The target is a Gluconobacter signal transduction histidine kinase dimerisation/phosphoacceptor domain-containing protein.

Target sequence: MLHPQELKDMSQDPALPPSSTDDSKAFRHDLRNALSPAMLCADILTSHSDESVRKHAGTIVEALEKALRLLKKPTSSQ

Starting nanobody, numbered sequentially: QVQLVESGGGLVQAGGSLRLSCAASGSISDFLFQGWYRQAPGKQRELVAAILRTGDELYADSVKGRFTLSRDNAKNTVYLQMNSLKPEDTAVYYCNVFGGDPYWGQGTQVTVSS

All structures and binding effects here are computed rather than measured, and may be mistaken.

Q: What happens when the binder changes F to T at position 33, A to I at 50 and L to Y at 52?

A: The modelled interaction gets much weaker. Originally, all three residues touch target L40, with F33 in CDR1 also reaching M39, and L52 in CDR2 reaching S36 and P37. The variant has no reliable pose. Disruption of this largely hydrophobic patch is plausible, but no single substitution can be blamed.

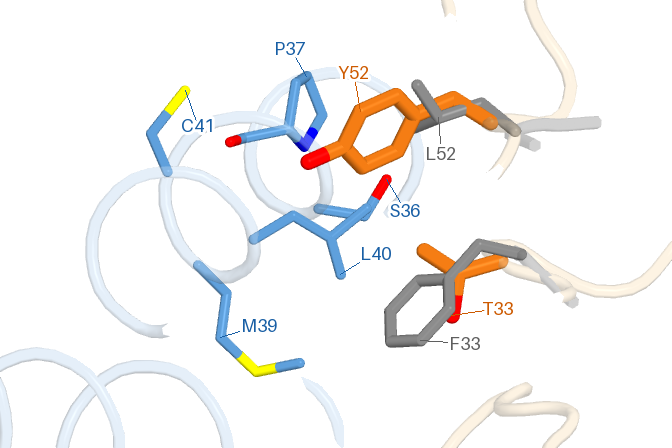
L to Y at 52 and F to T at 33, overlaid on the earlier pose near target P37, M39 and L40, with old side chains gray, new ones orange and target residues blue. Only one of the repeated predictions is pictured each time, with dashes for its possible hydrogen bonds; the text goes by what most predictions agree on, which may be fewer bonds.

Q: How about L to F at position 52, Y to D at 59 and G to L at 100?

A: Again the modelled interaction is far weaker, and the binder's placement is uncertain. Binder Y59 and G100 only graze the target beforehand. Phenylalanine may crowd the site L52 occupies, although the other substitutions could also contribute.

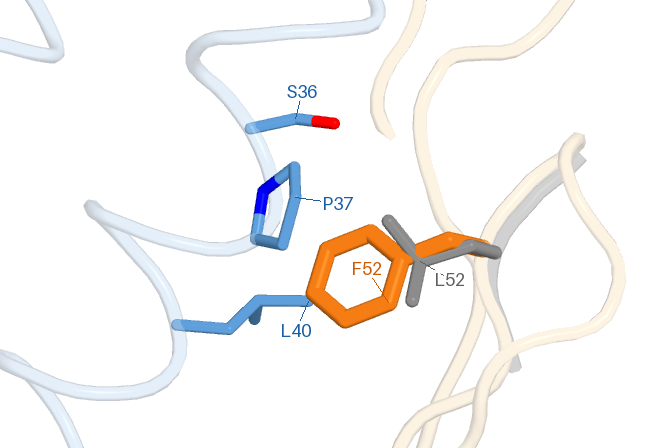
L to F at 52, overlaid on the earlier pose beside target S36, P37 and L40.

Q: What follows from D to W at position 30, L to Y at 52 and D to E at 101?

A: A much weaker modelled interaction results, with no dependable pose. Besides replacing L52, this variant alters binder D101, which forms salt bridges with target R69 and K72. Glutamate keeps that charge but changes its reach.

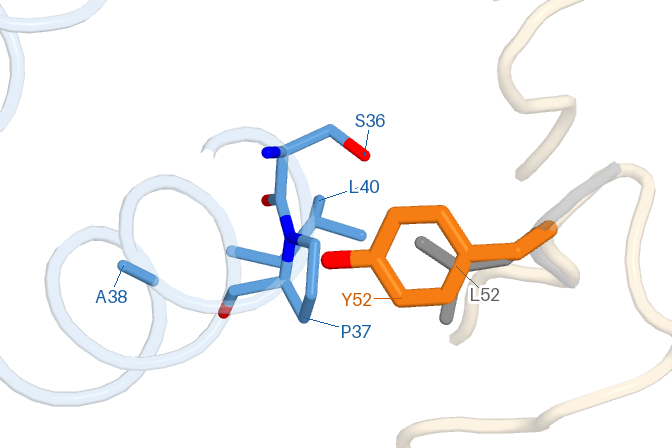
L to Y at 52, superimposed on the earlier pose near target S36, P37 and L40.

Q: What does R to N at position 53 do alone?

A: It strengthens the modelled interaction. The CDR2 arginine only brushes target H29 and N33, whereas asparagine hydrogen bonds to N33. A short amide seems better matched to this nearby polar partner. The substitution is carried forward.

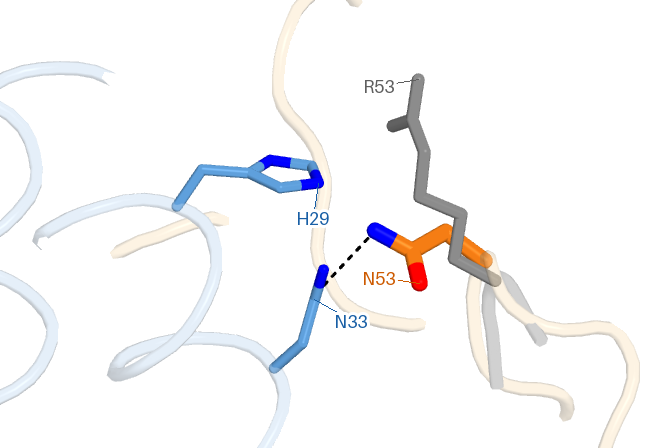
R to N at 53, with target H29 and N33.

Q: And F to R at position 98, in CDR3?

A: The modelled interaction is weaker than in the best design so far. Phenylalanine rests against target M39, E65 and L68, while arginine keeps M39 and forms salt bridges with D43 and E65. However, the binder shifts, losing hydrogen bonds to target S47 and R32 while making others. The losses may outweigh the new charge pairs.

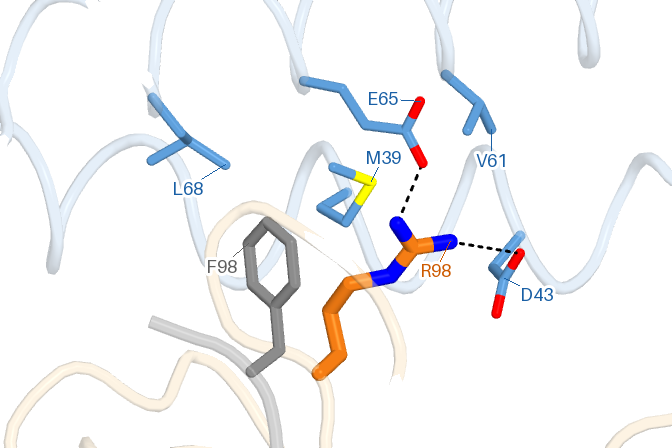
F to R at 98, among target M39, D43, E65 and L68.

Q: How does a variant fare with F to V at position 33, L to I at 52 and P to H at 102?

A: Its modelled interaction is much weaker, and no convincing pose emerges. Binder P102 has no consistent contact to lose. Valine and isoleucine remain hydrophobic but branch near the backbone, so shape may matter around target L40.

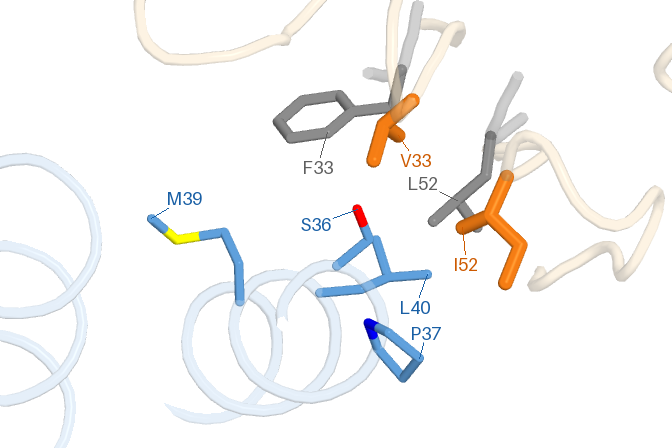
L to I at 52 and F to V at 33, near target P37, M39 and L40.

Q: What about L to M at position 52, Y to D at 59 and D to G at 101?

A: The modelled interaction weakens sharply. Glycine cannot keep binder D101's salt bridge to target R69, and flexible methionine may not reproduce leucine's fit. Without a trustworthy pose, both explanations are tentative.

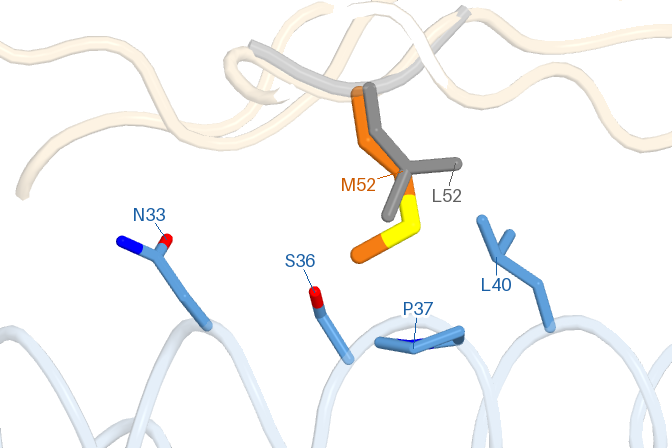
L to M at 52, overlaid on the earlier pose by target S36, P37 and L40.

Q: What comes of L to P at position 32, G to Y at 99 and D to N at 101?

A: Together they weaken the modelled interaction. The binder moves, and its residue 32 trades target R32, S36 and L68 for N33 and P37. The backbone hydrogen bond from position 99 switches from target R32 to H29, and neutral N101 loses the salt bridge to target R69. The new contacts apparently do not compensate.

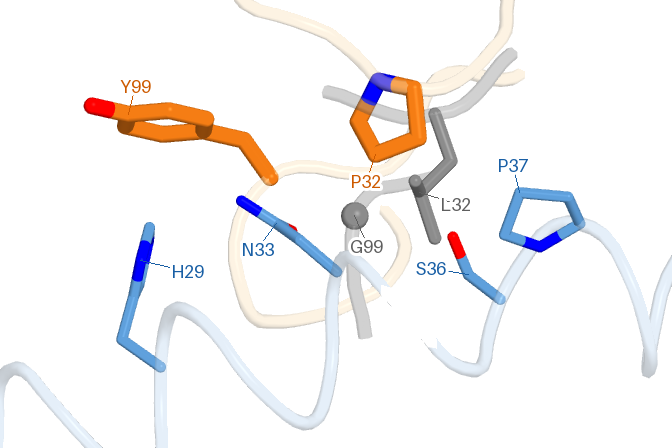
L to P at 32 and G to Y at 99 near target H29, N33 and P37, with the old binder overlaid on the new pose.

Q: What happens with L to M at position 58, F to R at 98 and P to R at 102?

A: The modelled interaction gets stronger, and all three substitutions are kept. Binder R98 forms salt bridges with target D43 and E65, R102 adds another to D43 where proline had no steady contact, and M58 stays against target L40. In the shifted pose, binder D30 also pairs with target K72. Since R98 alone was unfavorable, the gain appears to need one or both of its companions.

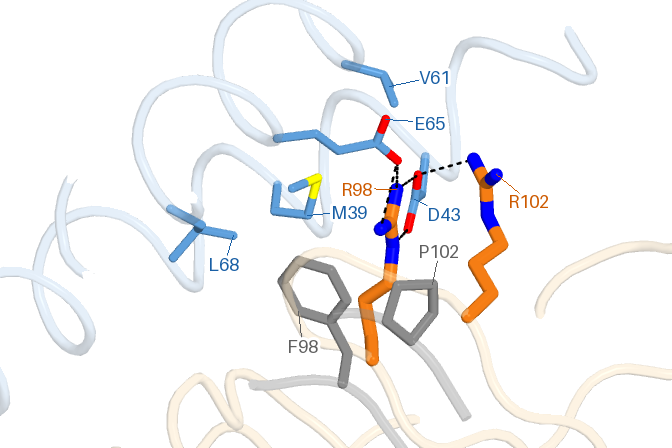
F to R at 98 and P to R at 102, with target M39, D43 and E65.

Q: From there, what is the effect of F to Y at position 31, F to V at 33 and R to N at 102?

A: The modelled interaction becomes far weaker, leaving no reliable pose. Asparagine cannot sustain the salt bridge to target D43, and valine probably covers target M39 and L40 less well. Binder F31 had little contact to begin with.

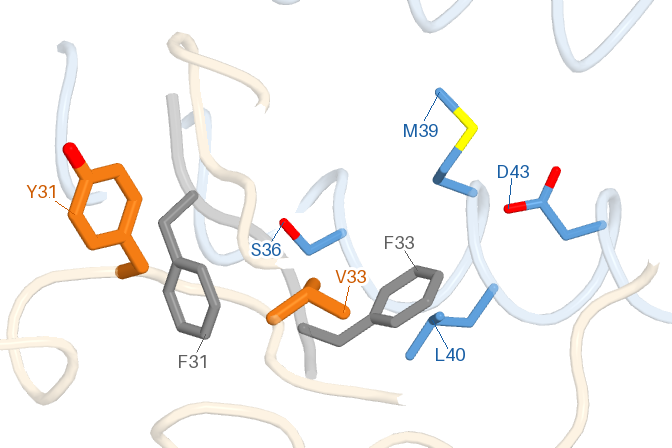
F to V at 33 and F to Y at 31, with target M39, L40 and D43.

Q: How about L to Y at position 52, N to W at 53 and R to N at 102?

A: This also weakens the modelled interaction greatly. The binder cannot be placed with confidence, but the replaced residues supplied packing around target P37, hydrogen bonds to N33 and S36, and a salt bridge to D43. Any of these could matter.

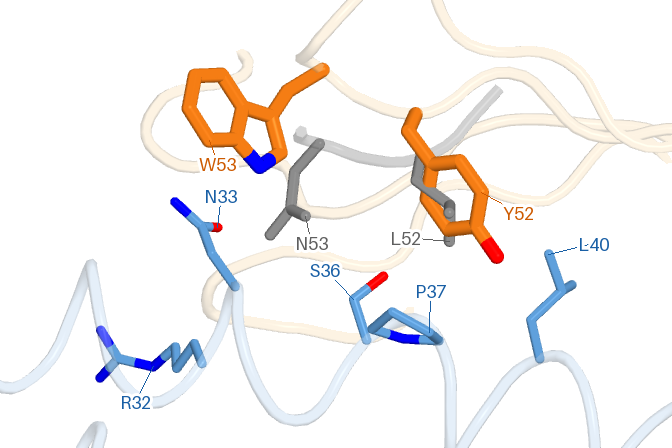
L to Y at 52 and N to W at 53, near target N33, S36, P37 and L40.

Q: What do S to E at position 29, A to M at 50 and R to V at 98 do?

A: They make the modelled interaction much weaker. The pose shifts, binder E29 lacks serine's backbone hydrogen bond to target R32, and V98 loses the salt bridges to target D43 and E65. Binder M50 still touches target L40, so the lost polar contacts offer a plausible explanation.

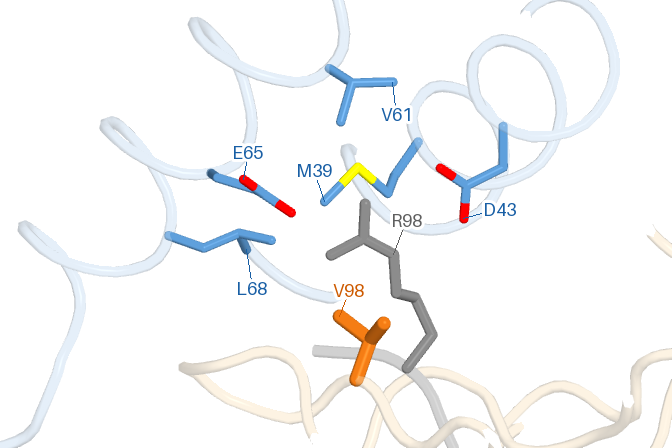
R to V at 98, with target M39, D43 and E65.

Q: What does D to G at position 30 do by itself?

A: The modelled interaction gets weaker. This CDR1 aspartate lies against target R32 and forms a salt bridge with K72, while glycine merely skims R32. That suggests the acidic side chain is useful, though added backbone flexibility could also contribute.

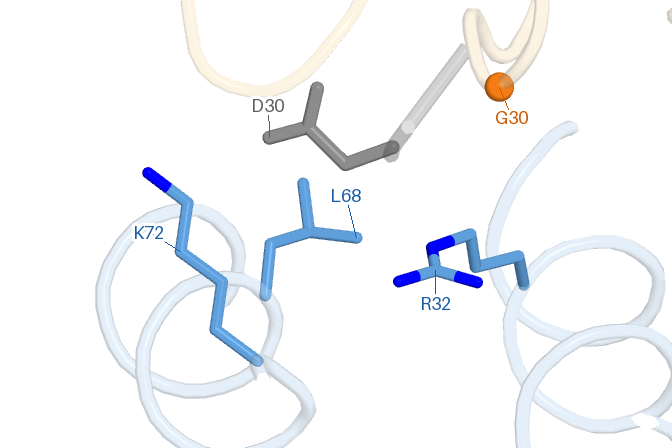
D to G at 30, near target R32 and K72.

Q: And L to Y at position 32?

A: A far weaker modelled interaction follows. Tyrosine retains contact with target R32 and L68 but loses M39 and S36, including a backbone hydrogen bond. Binder D30's salt bridge also disappears. The ring is probably too bulky for the space leucine fills.

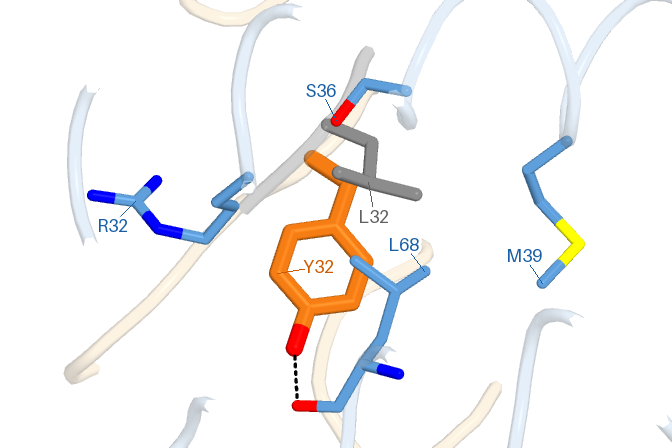
L to Y at 32, among target R32, S36, M39 and L68.

Q: What results from F to Y at position 33, Q to R at 34 and G to T at 99?

A: The modelled interaction strengthens, making this the best design so far. Tyrosine preserves the ring's packing against target M39 and L40 and adds a hydrogen bond to D43. Binder positions 34 and 99 make little or no contact before or after. The new hydroxyl is therefore the likeliest contributor, though it is not tested alone.

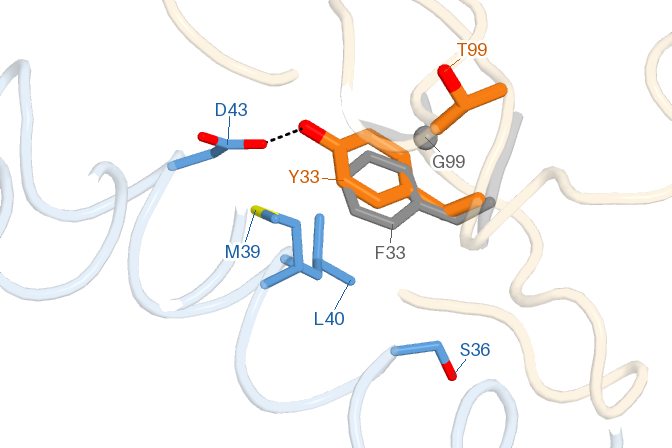
F to Y at 33 and G to T at 99, with target M39, L40 and D43.

Q: What about N to S at position 53?

A: The modelled interaction is essentially unchanged, and asparagine stays. Serine also hydrogen bonds to target N33 and makes a backbone hydrogen bond with S36, so either small polar residue seems suitable.

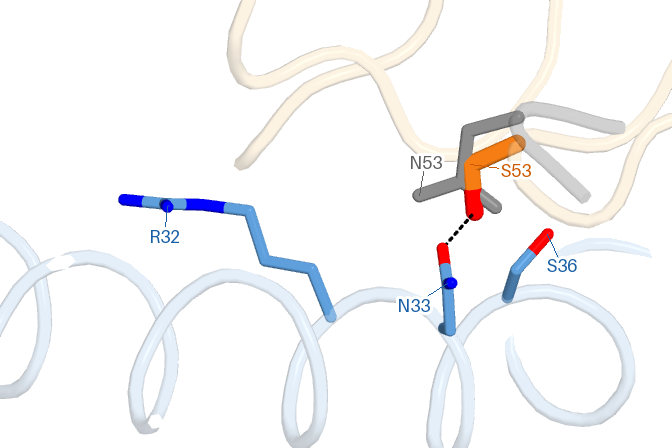
N to S at 53, beside target N33 and S36.

The best design overall carries Y33, R34, N53, M58, R98, T99 and R102, and its modelled interaction is much stronger than the starting nanobody's.

Its sequence: QVQLVESGGGLVQAGGSLRLSCAASGSISDFLYRGWYRQAPGKQRELVAAILNTGDEMYADSVKGRFTLSRDNAKNTVYLQMNSLKPEDTAVYYCNVRTGDRYWGQGTQVTVSS

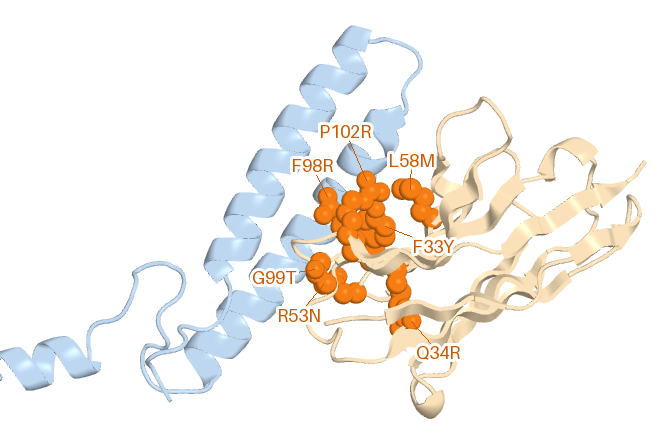
The whole final complex, with the target pale blue, the binder pale orange and side chains that differ from the start as orange spheres.

The predictions favor a binder that closely covers the target's helical surface around P37, M39, L40 and I44. Binder L32, Y33, L47, A50, L52 and M58 provide that cover. Around it, they favor an acid at position 30 for target K72, a small hydrogen-bonding residue at 53 for target N33 and S36, and arginines at 98 and 102 together for the acidic patch of target D43 and E65. Tyrosine at 33 serves both the packing and the polar contacts.

They argue against tyrosine at 32, glycine at 30 and arginine at 98 introduced alone. Every variant that replaces L52 or removes the ring at 33 has a much weaker modelled interaction, so both are worth preserving, although those substitutions always come with others.